# A nanobody against a Brachyspira pulli glycosyltransferase

The surface this nanobody covers is mostly loops, with short stretches of helix, and mixes hydrophobic side chains with polar groups and accessible backbone. It belongs to a family 8 glycosyltransferase from Brachyspira pulli. All structures and outcomes here are model predictions, plausible but untested by experiment.

Target sequence: MIEMNICLACDNNYAKYMGTAIASILKNSLEDEKIIFHLIDGGITKENKEKILSLKSIKECEIKFYTPDIEMYNEWFEKATFKGYLSPAMYYRLSISTLIPNVDTILYLDSDIVVTGSLKELFLMDIENYYAIVVEHPKSLVGNIADKYFCSGFLLINNKLWKESNIEKQFNEYFNNNYKTIMGDQDILNGVLKDKVKFLDEKWSFFAEKSYHYEEPDLNNAIIIQYPGSEKPMGED

Starting nanobody: QVQLQESGGGLVQPGGSLRLSCAASGTIIRYNLMGWYRQAPGKERELVASINSEDKTGYAESVEGRFTISRDNVKNTLYLQMNSLKPEDTAMYYCRDGNTGSWGQGTQVTVSS

This is the structural model for those sequences.
Amino acid sequence: MIEMNICLACDNNYAKYMGTAIASILKNSLEDEKIIFHLIDGGITKENKEKILSLKSIKECEIKFYTPDIEMYNEWFEKATFKGYLSPAMYYRLSISTLIPNVDTILYLDSDIVVTGSLKELFLMDIENYYAIVVEHPKSLVGNIADKYFCSGFLLINNKLWKESNIEKQFNEYFNNNYKTIMGDQDILNGVLKDKVKFLDEKWSFFAEKSYHYEEPDLNNAIIIQYPGSEKPMGED
Amino acid sequence: QVQLQESGGGLVQPGGSLRLSCAASGTIIRYNLMGWYRQAPGKERELVASINSEDKTGYAESVEGRFTISRDNVKNTLYLQMNSLKPEDTAMYYCRDGNTGSWGQGTQVTVSS
């Protein structure tokens, strides 16, 4: 049995997407996978929690709920220049080492994803010397721009190192120094974890939207498919 | 590869208007979180305006009501309409793709009598 600790976070507006993500993980899991879901609860209703818990009928798993510091992240959201359409829930992943201290390796996934294969391989990877394993978005290559920039929607977290380094204090300091500049949690994570991460193939965090400047996407090779924005296949269904 | 190219800056008197453009290639801005930033001499770069894939916008308090972010998805171009310009709006203005972290090279706006 391979223990697989998987974290998702949302407010009630995204609870149905979280449910779809969990269902896809369970449907694509193998018999030797022991899955434990750690759900950061930004105000999910009792009704939606019951719907999420009912997903255990797909495959035996554990589901645990955690309450983040909602007031603090509401204050961050109000203080930061960037509001966008996003909610304070975008910051909840920054609290994983405090909320879930007894897990050494944890996979964070955004709630608006679909899994199409087993995630077991991720939990067999050697993470010892990295703070996280992540997937890059391509950057503009004007002049000598070499820094990689990763998506915050997929984080295989070395939670032992996050805890030992008091990473949450570093996230807090980064926010306090940069709240006029950052566009949410992704900028914080890229800033604090710079040069501390390992990059994986895009199949582990594949955006569904076609790019006119990339190859025609082949979703058949993707294992985790990201559906950012309004074009989501998991809507009411 | 994402490339962002700003234009439309210049010298303008207080109370005047400018429209900045950011032509994008290597990305389709319709699907991305896009932003305009500025950096005044001796100051930190700051976010001025943002627009997401659902056309929801956000503005820094110092520019709200005076600046408007928009985009043309056919031309793949981001805009910043700046009205009622003040000397404190003098800065280098940058376009940014928030999904990829990519920056443009900037265009100078100078508000001076």

Numbering is sequential along each chain rather than by an antibody scheme. Each variant is compared with the parent, the best design so far. Residues belong to the nanobody unless assigned to the target.

## Variant 1

With p.Tyr31Leu/p.Leu33Ile/p.Gly98Pro, computed binding goes down sharply. In the parent's CDR1, Tyr31 lies against target Glu209, and Leu33 against target Phe82 and Met183. The variant has no reliable placement. Proline may constrain CDR3, but the substitutions cannot be judged separately.

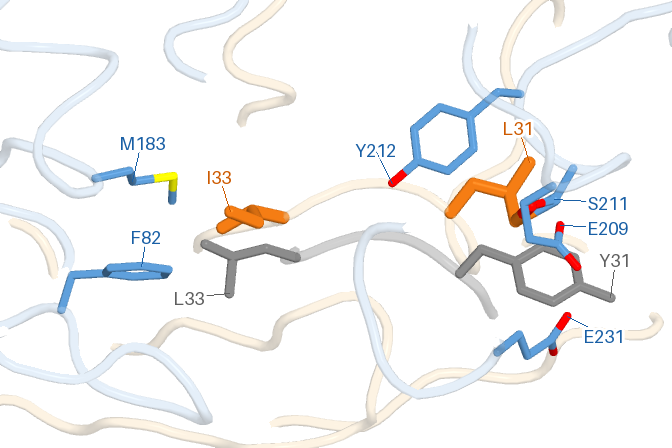
The p.Leu33Ile and p.Tyr31Leu sites near target Phe82, Met183 and Glu209, with old side chains gray, new ones orange and target residues blue. In every panel, a dashed line is a polar contact in that particular model; a bond that most other predictions lack is treated as absent in the text.

## Variant 2

The combination p.Gly26Thr/p.Ile28Tyr/p.Tyr31Asn/p.Ser50Leu is far inferior by the score, and its position is uncertain. It alters CDR1 contacts with target Ser211 and Glu209, and enlarges CDR2's Ser50, which already touches target Phe82. Crowding there is one possible cause.

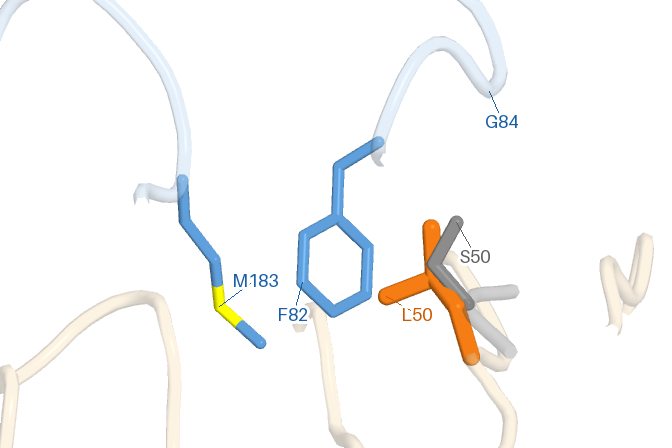
Substitution p.Ser50Leu near target Phe82, Gly84 and Met183.

## Variant 3

On its own, p.Asn32His leaves computed binding about level. Asn32 in CDR1 has no consistent partner, whereas histidine's polar ring hydrogen-bonds to target Ser211 and rests on target Tyr212. Neighboring contacts also form, but framework Val2 loses its backbone bond to target Ser140, perhaps offsetting them. The parent stays.

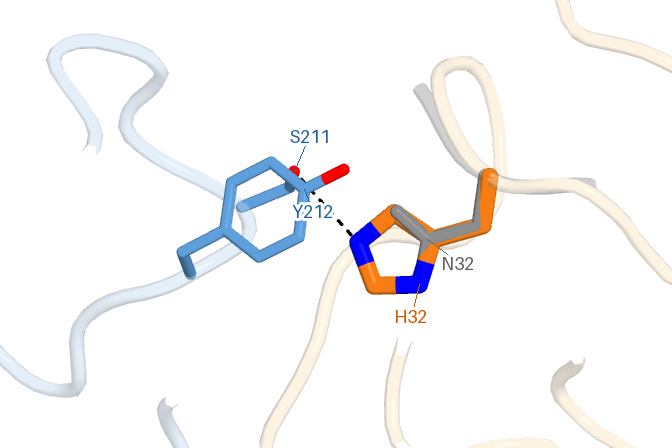
Substitution p.Asn32His beside target Ser211 and Tyr212.

## Variant 4

The p.Leu33Phe/p.Gly35Lys/p.Ser102Asp variant underperforms badly in silico, with no dependable binding mode. Leu33 and Gly35 both face target Met183, so added bulk and charge may fit poorly there. Ser102 in CDR3 only grazes target Lys139 and Ser140.

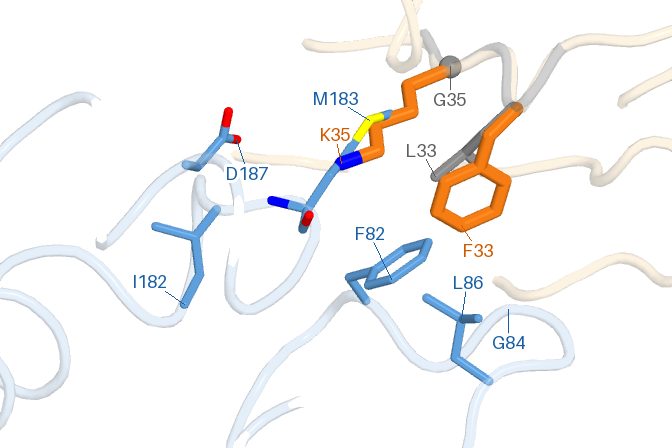
Substitutions p.Leu33Phe and p.Gly35Lys laid onto the parent's pose, near target Phe82, Met183 and Asp187.

## Variant 5

With p.Tyr31Leu/p.Ser50Gly/p.Gly98Pro/p.Thr100Trp, the nanobody is expected to be a much weaker binder and cannot be placed reliably. The side chains meeting target Glu209 and Phe82 shrink, while CDR3 stiffens and gains bulk near target His137. Leu31 and Pro98 recur from variant 1, making both suspect without isolating either.

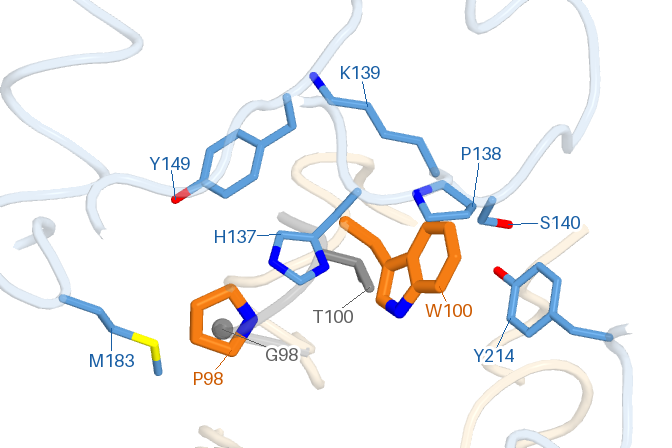
Substitutions p.Thr100Trp and p.Gly98Pro laid onto the parent's pose, near target His137, Lys139 and Tyr149.

## Variant 6

The set p.Ile28Asn/p.Asn32His/p.Ser53Asp/p.Gly101Ser outperforms the parent in silico. Asn28 keeps the contact with target Ser211, and His32 reaches target Tyr212. In CDR2, Asp53 turns a glancing contact into a hydrogen bond with the backbone of target Gly229, while CDR3's Ser101 settles against target Tyr149. Thr27 gains a bond to the backbone of target Ser211, although Val2 leaves target Ser140.

His32 alone was neutral, so the gain probably needs at least one of its companions. All four substitutions enter the new parent.

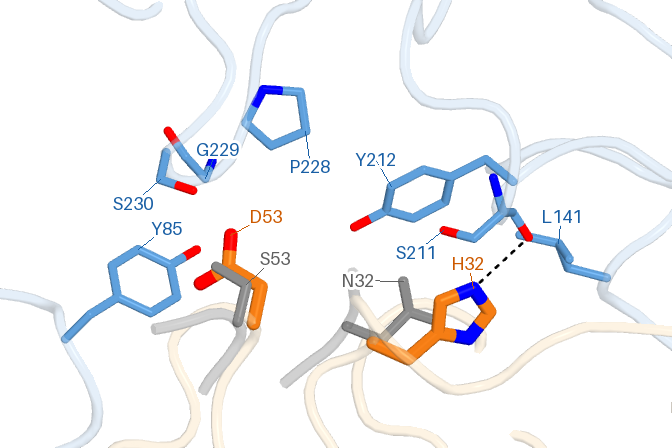
Substitutions p.Ser53Asp and p.Asn32His with target Gly229, Ser230, Ser211 and Tyr212.

## Variant 7

Computed binding goes down steeply with p.Gly26Met/p.His32Asn/p.Lys56Met, and the placement becomes uncertain. The ring against target Tyr212 is removed, and methionines replace residues that skim target Tyr214 and Tyr85. Since the starting design accommodates Asn32, that reversal may not be the whole explanation.

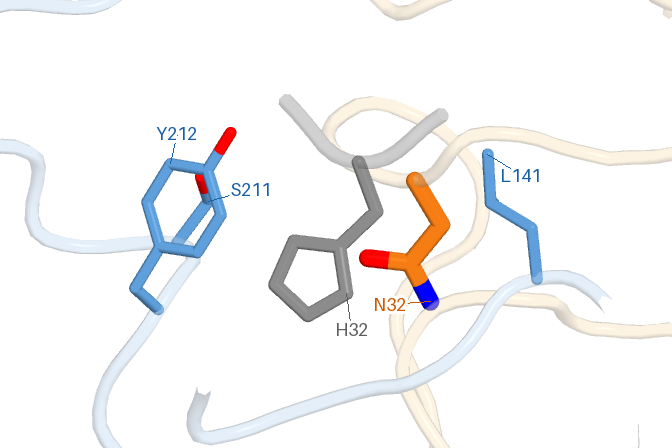
Substitution p.His32Asn near target Leu141, Ser211 and Tyr212.

## Variant 8

By the score, p.Thr27Tyr/p.Gly35Tyr/p.Arg96Phe is far inferior, with no trustworthy pose. Phenylalanine cannot reproduce the salt bridge from CDR3's Arg96 to target Asp187, and Tyr35 may crowd target Met183. Thr27's bond to target Ser211 is also at stake, so the cause is unresolved.

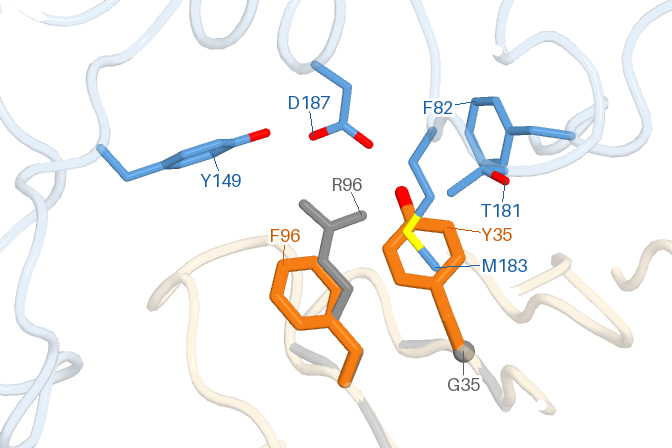
Substitutions p.Arg96Phe and p.Gly35Tyr laid onto the parent's pose, near target Met183 and Asp187.

## Variant 9

The single substitution p.Gly58Asp underperforms heavily in silico. Gly58 in CDR2 has no steady partner, and the variant cannot be positioned with confidence. The contacts do not explain the drop in this parent.

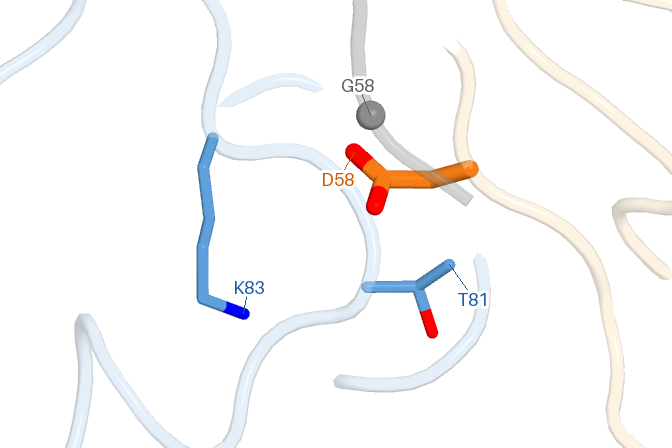
Substitution p.Gly58Asp near target Thr81 and Lys83.

## Variant 10

With p.Gly26Tyr/p.Leu33Gln/p.Asp53Tyr/p.Thr100Leu, the score is essentially unchanged. Tyr26 meets target Tyr214, Gln33 retains target Phe82, and Leu100 nestles against target Pro138 and Tyr212. Tyr53 trades aspartate's hydrogen bond for packing on target Tyr85, Gly229 and Ser230, while Glu54 loses target Ser230. Gains and losses may cancel, and the parent is retained.

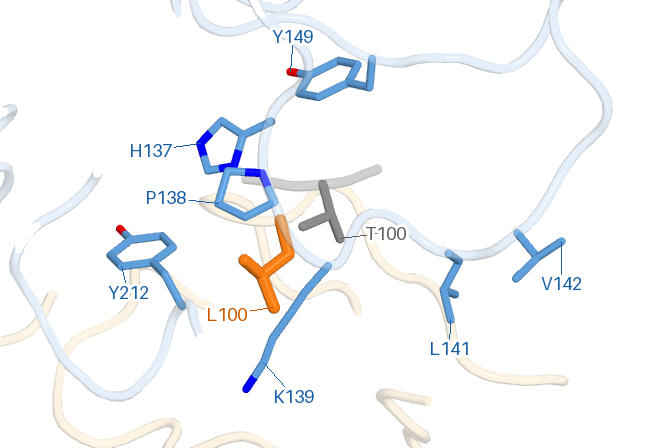
Substitution p.Thr100Leu near target Pro138, Leu141 and Tyr212.

## Variant 11

Introducing p.Asn99Tyr gives what is expected to be a far weaker binder. Asn99 in CDR3 hydrogen-bonds through its backbone to target His137 and Gln186, and both bonds to and rests against target Tyr212. The variant has no reliable pose, suggesting that a large ring does not fit this polar arrangement.

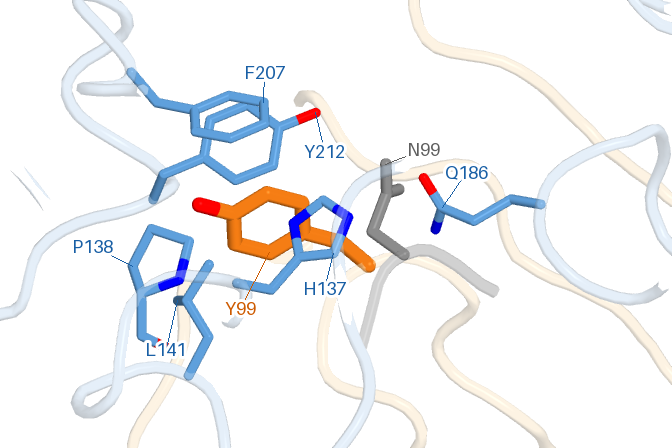
Substitution p.Asn99Tyr laid onto the parent's pose, near target His137, Gln186 and Tyr212.

## Variant 12

Computed binding goes down with p.Asn52Met. Asn52 in CDR2 touches target Gly84 and Tyr85, but methionine keeps only Tyr85. Framework Arg45 also loses its backbone bond to target Thr181, Leu47 leaves target Met183, and Glu54 leaves target Ser230. The longer side chain may unseat the nanobody slightly.

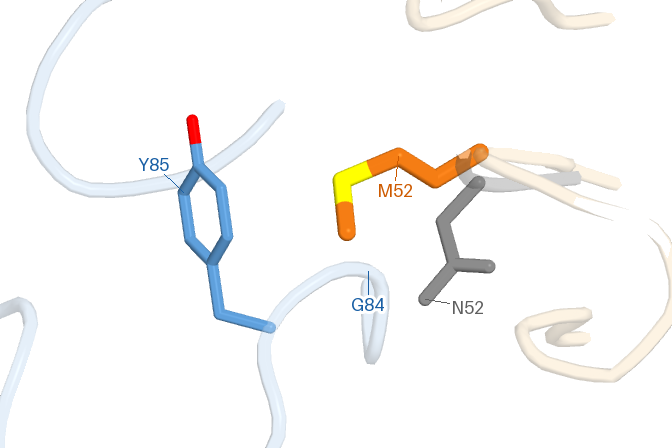
Substitution p.Asn52Met beside target Gly84 and Tyr85.

## Variant 13

The p.Asn99Val variant is greatly inferior by the score and lacks a credible placement. Valine is compact, so bulk alone cannot explain the sensitivity of position 99. Asparagine's amide, or the backbone shape it permits, probably supports the bonds to target His137 and Gln186.

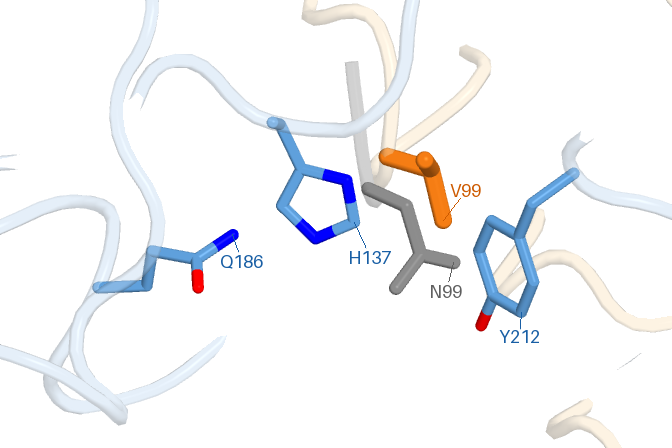
Substitution p.Asn99Val near target His137, Gln186 and Tyr212.

## Variant 14

Together, p.Asp53Ser/p.Asp55Gly/p.Asn99Phe/p.Ser101Gly underperform severely in silico, leaving the pose undefined. Two reversals remove side chains that meet target Gly229 and Tyr149, while Asp55 has no steady partner. Given variants 11 and 13, replacing Asn99 could be enough to explain the result.

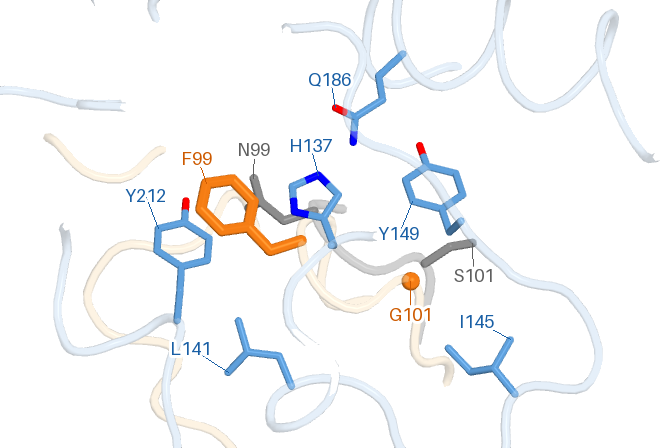
Substitutions p.Asn99Phe and p.Ser101Gly laid onto the parent's pose, near target His137, Gln186 and Tyr149.

## Variant 15

The p.Leu33Ile/p.Arg96Trp/p.Gly98Ser/p.Thr100Ser variant is expected to be a weaker binder. It adopts a different pose, with position 33 moving from target Phe82 to Gly84 and Tyr85. Trp96 lies on target Leu141 and Met183 in place of the salt bridge to target Asp187, and the new serines make only faint contact. Hydrophobic packing apparently fails to replace the original arrangement.

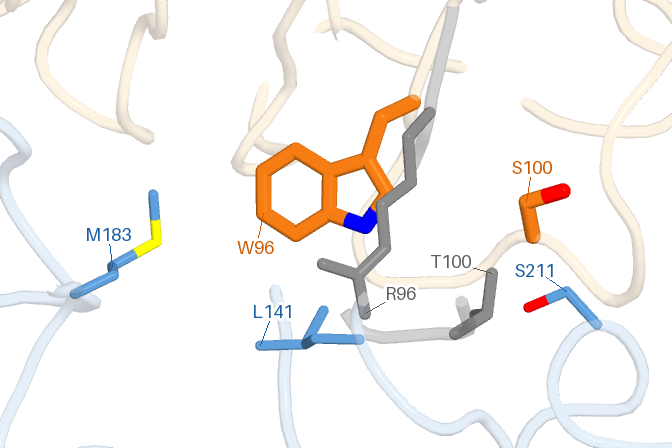
Substitutions p.Thr100Ser and p.Arg96Trp near target Leu141, Met183 and Ser211, with the parent laid onto the new pose.

## Variant 16

Alone, p.Thr27Tyr is superior by the score. This CDR1 position gives up its hydrogen bond to the backbone of target Ser211 and instead lies against target Lys139, whose long aliphatic stem may suit an aromatic ring. This becomes the parent, and it suggests that variant 8 suffered from its other substitutions.

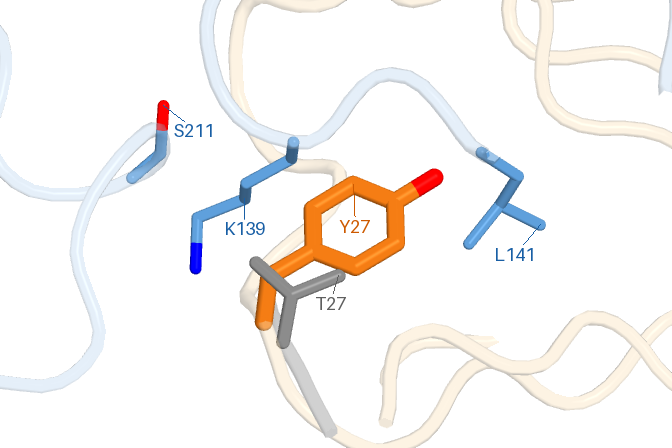
Substitution p.Thr27Tyr near target Lys139, Leu141 and Ser211.

## Variant 17

With p.Lys56Val/p.Gly58Asp/p.Ser102Asn, computed binding goes up. Val56 packs against target Tyr85, where lysine only brushed target Gly84. Asp58 touches target Phe82 and Lys83 and hydrogen-bonds to the backbone of target Lys83 and Gly84. Asn102 turns a marginal contact into bonds with the backbone of target Lys139 and Leu141. Elsewhere, Gly26 and Tyr27 gain backbone bonds to target Tyr214, and Asn52 bonds to target Gly84 but leaves Tyr85.

Asp58 alone was strongly unfavorable in an earlier parent, so its effect seems to depend on context, perhaps on losing nearby Lys56. No single substitution can be credited, and all three are kept.

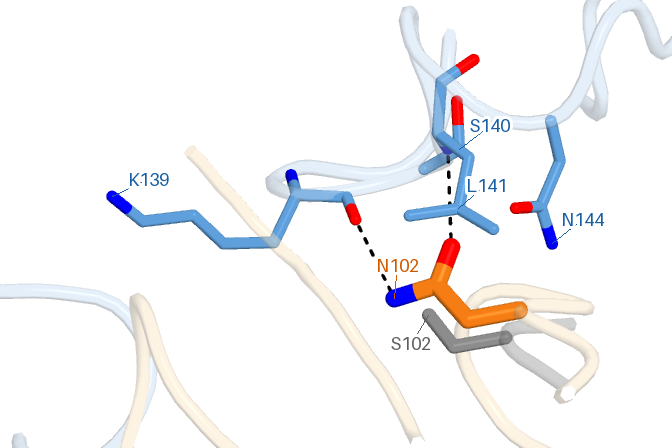
Substitution p.Ser102Asn beside target Lys139, Ser140, Leu141 and Asn144.

## What the target favors

Variant 17 is the best design overall, with a confidently modelled interface and far stronger predicted binding than the start.

Final nanobody: QVQLQESGGGLVQPGGSLRLSCAASGYNIRYHLMGWYRQAPGKERELVASINDEDVTDYAESVEGRFTISRDNVKNTLYLQMNSLKPEDTAMYYCRDGNTSNWGQGTQVTVSS

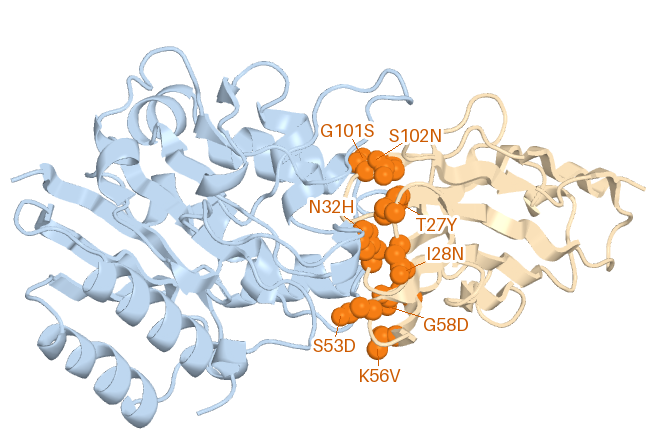
The final complex, with the target pale blue, the nanobody pale orange and side chains that differ from the start as orange spheres.

The predictions favor a hydrophobic core in which Leu33 and framework Tyr37 and Leu47 cover target Phe82 and Met183, with Arg96 pairing with target Asp187 nearby. Single substitutions give the firmest guidance: an aromatic ring at 27 against target Lys139, asparagine at 99 beside target His137 and Gln186, and asparagine over methionine at 52.

Around this core, the model favors compact polar side chains that reach target backbone, namely Asp53, Asp58 and Asn102, together with Val56 on target Tyr85 and His32 on target Tyr212. These earn their places only in combinations.

The predictions argue against hydrophobic replacements for Asn99 and against introducing Asp58 alone. Less certainly, they disfavor bulk at 35, proline at 98, and the loss of Tyr31 or Arg96.